Editing a two-helix minibinder against a DUF5082 domain-containing protein

The binder covered a long, mostly helical surface of its target, a DUF5082 domain-containing protein. Leucines, isoleucines and valines ran along this surface, with polar and charged residues beside them and aromatic rings at both ends. All structures and binding outcomes described here were computed, not measured.

Target sequence: MNQKKQELDAVQSERSQYMATAQRIGEIYDRLAQNKATVREKRDALNSFKDDEYAWFVGTQYDEAYRGSVQTVVGSYDTLIKLLDTNLDMLNNERRRYENKAYECDGLIGVLERGINYLGRSIQNLIN

Starting binder, 64 residues: EDIFEKILEIAKEYVEFIRSHRDDDDDDREDRARRNYDQTKALTDRITEQLKNILKIAKRRRRQ

Modelled complex:
Amino acid sequence: MNQKKQELDAVQSERSQYMATAQRIGEIYDRLAQNKATVREKRDALNSFKDDEYAWFVGTQYDEAYRGSVQTVVGSYDTLIKLLDTNLDMLNNERRRYENKAYECDGLIGVLERGINYLGRSIQNLIN
Amino acid sequence: EDIFEKILEIAKEYVEFIRSHRDDDDDDREDRARRNYDQTKALTDRITEQLKNILKIAKRRRRQ
Repeated sequence: MNQKKQELDAVQSERSQYMATAQRIGEIYDRLAQNKATVREKRDALNSFKDDEYAWFVGTQYDEAYRGSVQTVVGSYDTLIKLLDTNLDMLNNERRRYENKAYECDGLIGVLERGINYLGRSIQNLIN
Repeated sequence: EDIFEKILEIAKEYVEFIRSHRDDDDDDREDRARRNYDQTKALTDRITEQLKNILKIAKRRRRQ
């Protein structure tokens, strides 16, 4: 009886740890998603600034060198945003991985609880 | 610029998280997290250098 209850307590603690881990990953995901939004805002601002600069500088060769450099930086921001999207997908997959570990614990918890209840009834029958 | 530091901090935090939660010696997951950190750092360093180059062009234009 006490050994089965100790096993149940251990599995319940393990389940709680998996869910806490999944929640921690979700918090990391939310922070990275906010950072991605900020990166996109900076990318859009730079791209719009390029268009304003183009209107101001039409007709000079120096404007083409400046505009080309800004376009290159905007491209690099787009690459970073794509990398951040990949990272967000990886975080979601990891969060689900720990959630599934917790769901496996739920199955084992049910088995242990039924076993404890059966043993309790069996002992009671022997005592009357 | 501050945003790049925040992004790199999160990437480093994730590497440390993977290392502390290795249940089955899954080095592939840690290696992927480390590669992600390295890629993020290289890209943010590149963007920083590209922004410095834009400032050089703007300073050169002012002088002329």

Each mutant was made from the best design so far, called the parent, and compared with it.

With R29->Q and Q64->V, predicted binding weakened greatly. On the binder's second helix, R29 had formed a salt bridge with target E94, despite lying near the like charge of target R97. Glutamine offered only a hydrogen bond to E94, and binder E13 lost its packing against target I28. The binder's last residue, 64, made no steady contact either way.

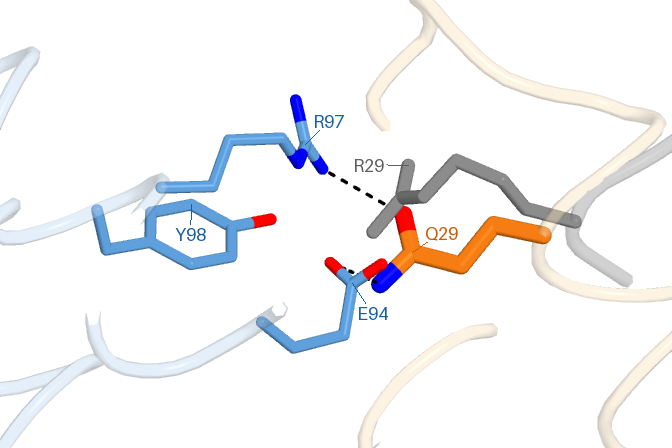
R29->Q is shown with the old side chain gray, the new one orange, and target E94, R97 and Y98 blue. These views use one predicted model apiece and draw its polar contacts as dashes; the text counts only contacts that most of the models share.

R29->L and Q64->A, applied to the same parent, yielded a looser predicted binder. Leucine rested against target E94 but could not pair with its charge, and the binder's tail remained free. Both replacements of R29 removed the salt bridge, suggesting that it outweighed the nearby repulsion.

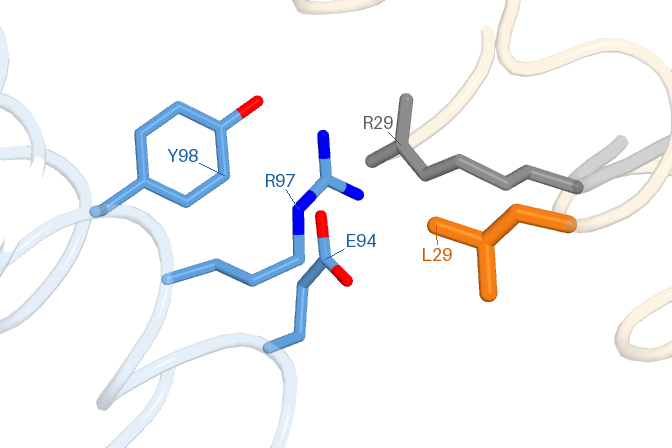
R29->L is shown with target E94, R97 and Y98.

For F4->V and Y14->E, the predicted change in binding was a large decrease. On the binder's first helix, F4 had covered target Y77 and L80, and Y14 had covered target L91. The mutant could not be placed reliably, so its contacts were unknown. Removing two rings from hydrophobic patches probably cost too much packing.

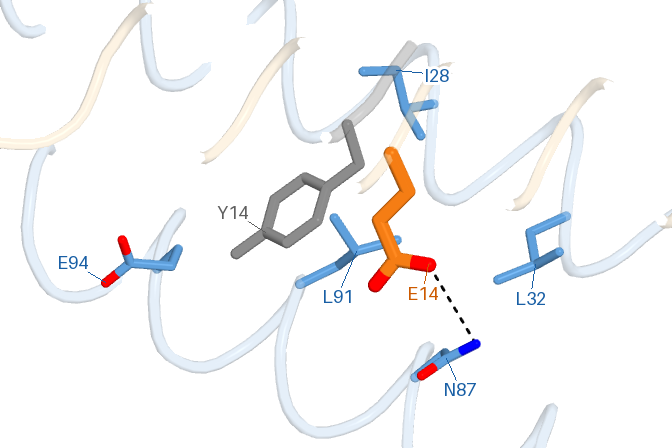
Y14->E is shown with target I28, L32, N87, L91 and E94.

With I3->V and A58->F, predicted binding improved. The smaller valine kept isoleucine's contacts with target N35, T38 and K42 and added V39. Binder F58 reached the ring of target F57, where alanine had made no steady contact. Binder K6, I7 and R60 also gained packing against target N35, L32 and Y62, respectively. Either edit might have been responsible, and both were carried forward.

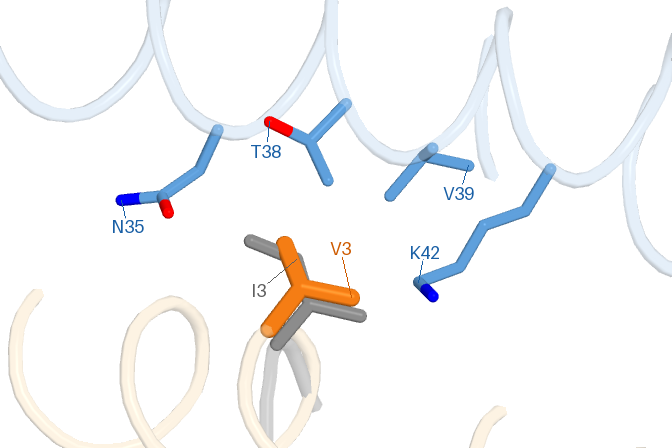
I3->V is shown with target N35, T38, V39 and K42.

I10->L and Q64->F, applied to this new parent, loosened predicted binding. Leucine retained target R31 and L32 and added I28, while phenylalanine lost the tail's faint contact with target Y62. Binder E1 gained a salt bridge to target K42, but binder D23 lost one to target K101, and binder K6 left target N35. These mixed changes gave no clear explanation.

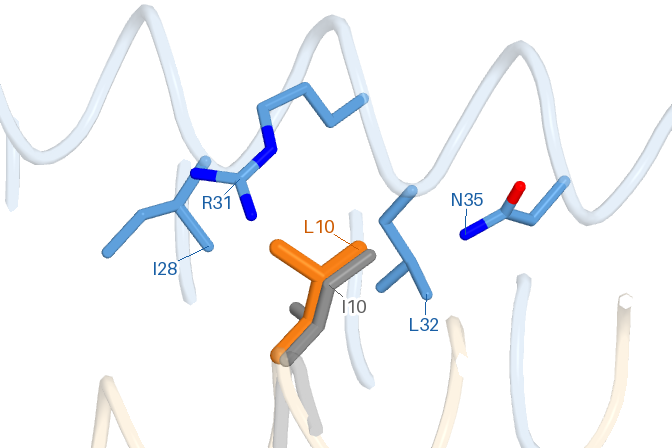
I10->L is shown with target I28, R31, L32 and N35.

For H21->N and R61->K, predicted binding was essentially unchanged. Binder H21 had made a backbone hydrogen bond to target Y98, which asparagine only grazed. Lysine kept arginine's contact with target F57 but exchanged T60 and Y62 for W56, bonding to its backbone. Gains and losses may have balanced, and neither edit was kept.

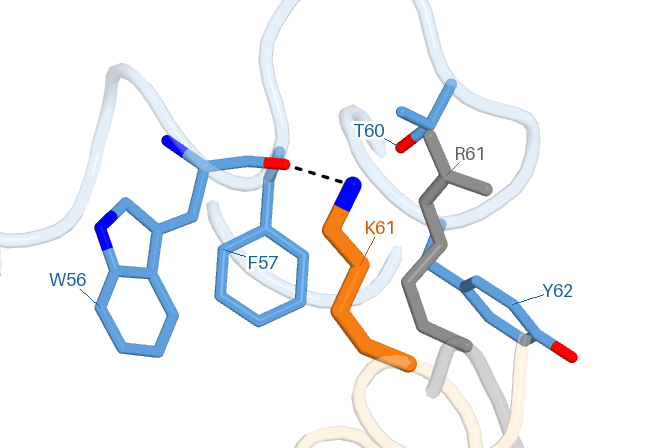
R61->K is shown with target W56, F57, T60 and Y62.

With L43->D and L51->F, modelled binding weakened. Binder L43 had packed against target T79 and L80, whereas aspartate kept only L80. Binder F51 retained target V73 and added Y77. The cost of placing a charge against a leucine plausibly exceeded any benefit from the ring.

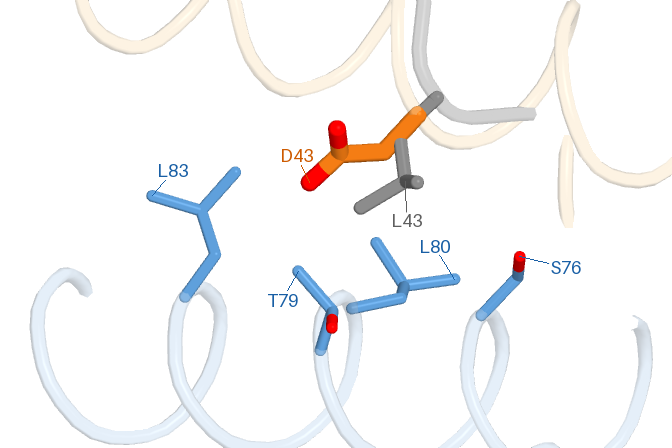
L43->D is shown with target S76, T79, L80 and L83.

V3->L and I57->R yielded a much looser predicted binder. Leucine met the same residues as valine, but neighboring binder F4, K6 and I7 lost target L80, N35 and L32, respectively. Binder I57 had lain against target A65 and Y66, while arginine merely brushed A65 and S69. Both helices appeared to fit less closely.

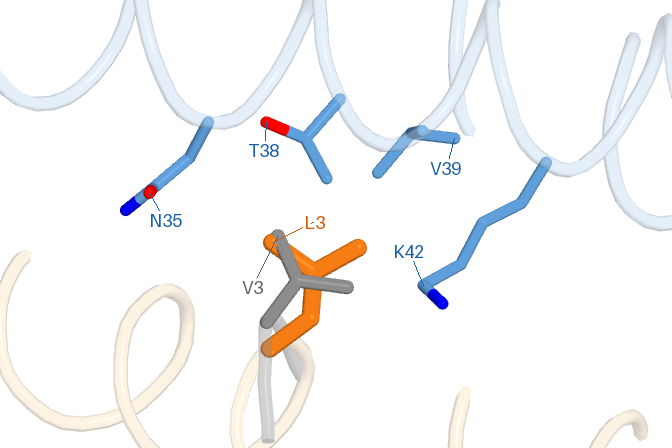
V3->L is shown with target N35, T38, V39 and K42.

For Q50->M and L51->V, the computed change in binding was a large decrease. Methionine kept target V73 and added T72 but gave up glutamine's hydrogen bond to S76. The shorter valine scarcely reached target V73, and binder I54 and I57 both lost target Y66. This stretch of the second helix seemed to need polar bonding, hydrophobic reach or both.

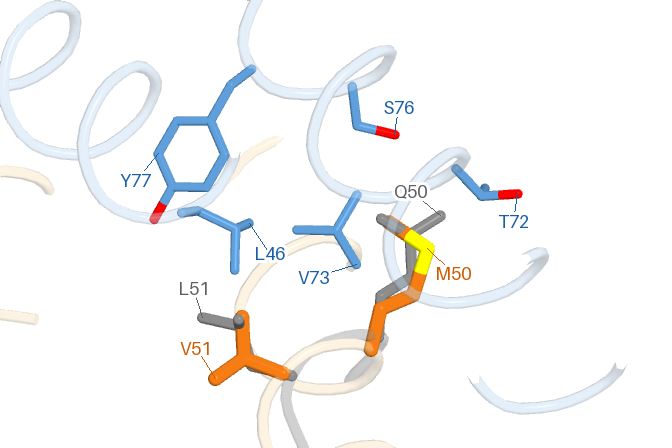
Q50->M and L51->V are shown with target T72, V73, S76 and Y77.

With E13->I and Y14->H, predicted binding fell. Isoleucine lost glutamate's salt bridge to target R31 and most of its contact with I28. Histidine kept tyrosine's packing against target L91, added M90 and hydrogen-bonded to N87. Since histidine gained contacts, the lost charge pair was the likelier cause.

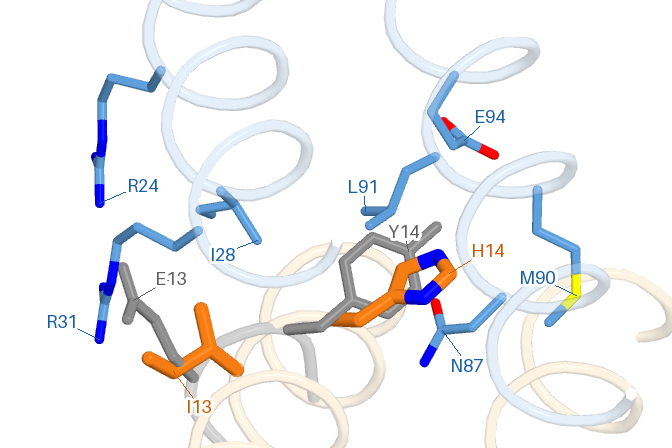
Y14->H and E13->I are shown with target I28, R31, N87, M90 and L91.

F17->Y and R61->Q gave a weaker binder in the model. Tyrosine lay against target T21 and I25, as phenylalanine had. Glutamine kept target Y62 but lost F57 and T60, suggesting that arginine's length or charge mattered among these rings. Binder R60 also left target Y62, and binder D23 lost its salt bridge to target K101.

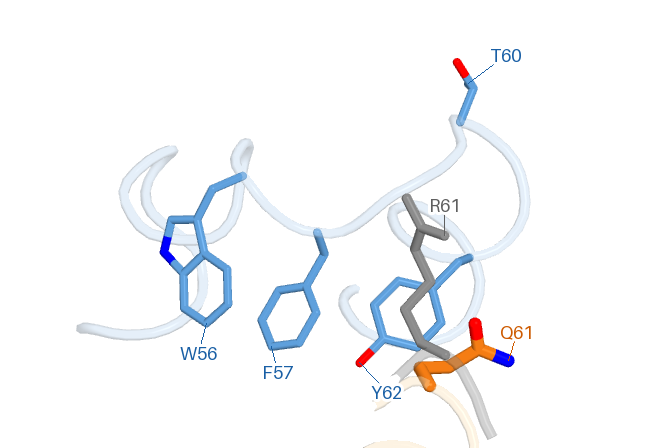
R61->Q is shown with target W56, F57, T60 and Y62.

For T40->W and R61->K, the prediction was a steep drop in binding. Binder T40 had skimmed target L83 and N87, whereas tryptophan pressed against both, plus L32 and L84. Lysine again bonded to the backbone of target W56. Binder I7 and I54 lost target L32 and Y66, respectively. As R61->K had been tolerated earlier on this parent, crowding by tryptophan seemed the more probable cause.

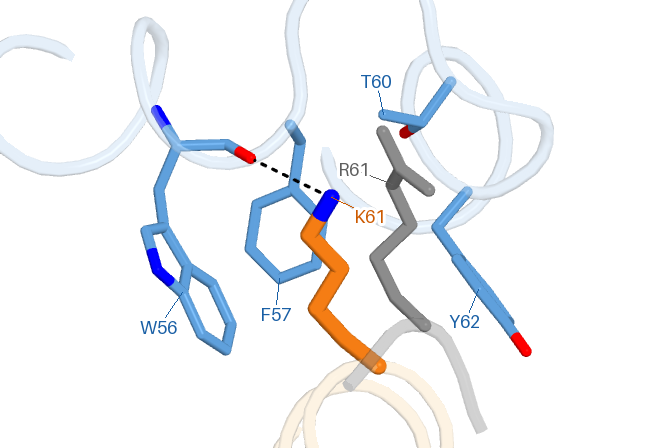
R61->K is shown with target W56, F57, T60 and Y62.

With D25->S and L43->Q, predicted binding improved. Glutamine kept leucine's packing against target T79 and L80, added L83 and hydrogen-bonded to the backbone of S76. Unlike aspartate, it was neutral and could donate such a bond. Binder Y14 gained a bond to the backbone of target M90, and it and binder F17 reached target E94. Binder loop residue 25 made no steady contact before or after, although removing its charge may have contributed. Both edits were carried forward.

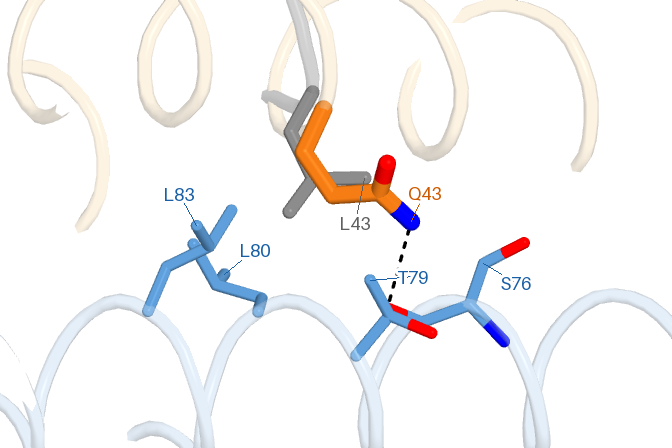
L43->Q is shown with target S76, T79, L80 and L83.

R32->Y and R61->K, applied to the updated parent, yielded a looser predicted binder. Tyrosine settled against target M90, which arginine had only grazed. Lysine kept target F57 but lost the hydrogen bonds that binder R61 now made to target T60 and the W56 backbone. Binder Y14 lost its bond to target M90, and binder F17 traded target E94 and Y98 for R24, so either end of the interface could have been responsible.

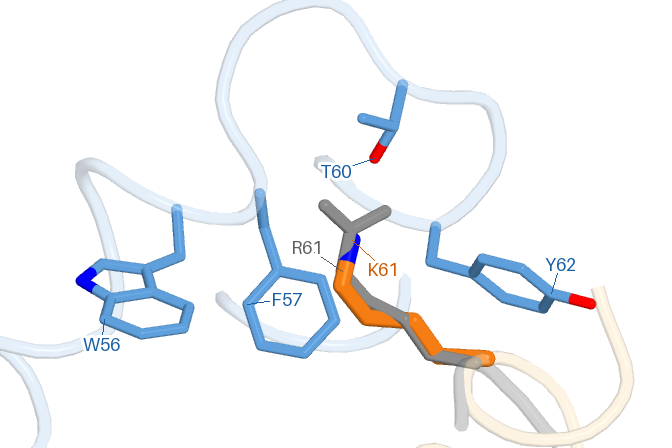
R61->K is shown with target W56, F57, T60 and Y62.

For F17->L and N36->Q, the predicted change in binding was a decrease. Leucine kept target I25 and added R24 but lost the ring's contacts with T21, E94 and Y98. Glutamine, one carbon longer than asparagine, still touched target N87 and M90 but lost hydrogen bonds to N87 and the L83 backbone. Either loss could have mattered.

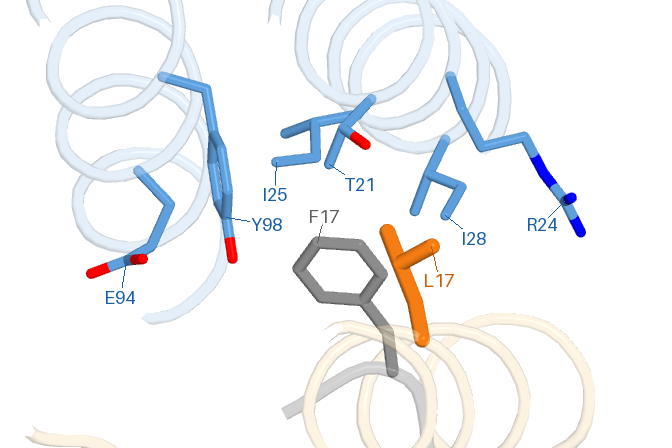
F17->L is shown with target T21, R24, I25, E94 and Y98.

With F17->L and I47->L, modelled binding weakened. Binder L17 again reached only target R24 and I25, while binder L47 preserved isoleucine's contacts with target S76, Y77 and L80. Binder Y14 and N36 both lost their bonds to the target backbone. The missing ring was the simplest explanation, though it was never tested alone.

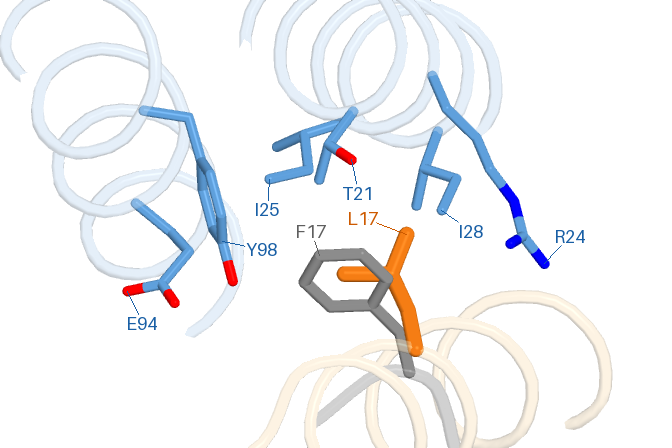
F17->L is shown with target T21, R24, I25, E94 and Y98.

H21->N and N36->Q produced a looser predicted binder. Binder residue 21 was marginal to the interface before and after. Glutamine again lost asparagine's hydrogen bonds to target L83 and N87, and binder Y14 lost its bond to target M90. The recurrence suggested that this site suited the shorter amide.

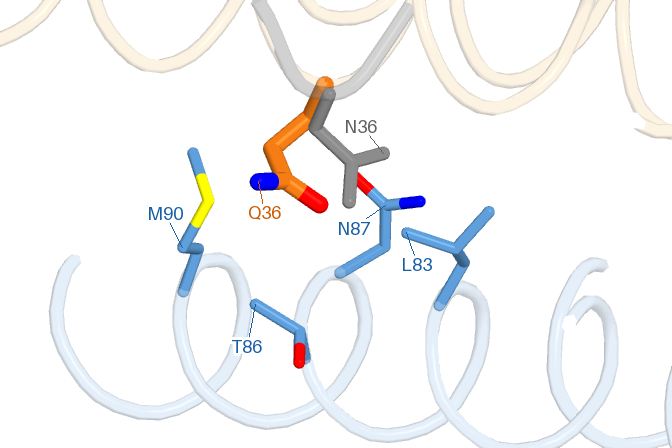
N36->Q is shown with target L83, T86, N87 and M90.

The best design carried I3->V, D25->S, L43->Q and A58->F. It was predicted to bind far better than the starting binder, with a confidently modelled interface, although binder F58 no longer showed steady contact with the target.

Final binder: EDVFEKILEIAKEYVEFIRSHRDDSDDDREDRARRNYDQTKAQTDRITEQLKNILKIFKRRRRQ

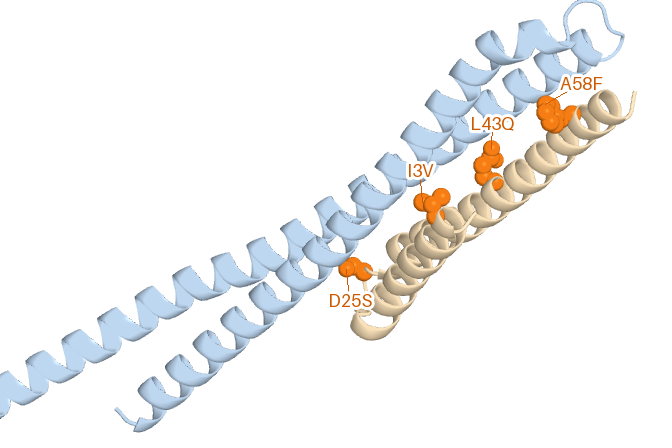
The final complex is shown with the target pale blue, the binder pale orange and the changed side chains as orange spheres.

For this target, the predictions favored a close-fitting hydrophobic face on the binder, with a compact valine at 3, aromatic rings at 4, 14 and 17, and aliphatic side chains at 7, 10, 47, 51, 54 and 57. Around it they favored binder E13 and R29 paired with target R31 and E94, and a long basic residue, preferably arginine, at binder position 61 beside target F57. Along the second helix they preferred hydrogen-bonding amides, namely asparagine at 36 and glutamine at 43 and 50. Because edits came in pairs, these individual preferences remained inferences. The predictions argued against breaking those salt bridges, removing those rings, shortening binder L51, adding bulk at 40, or placing a charge at 43 or 57.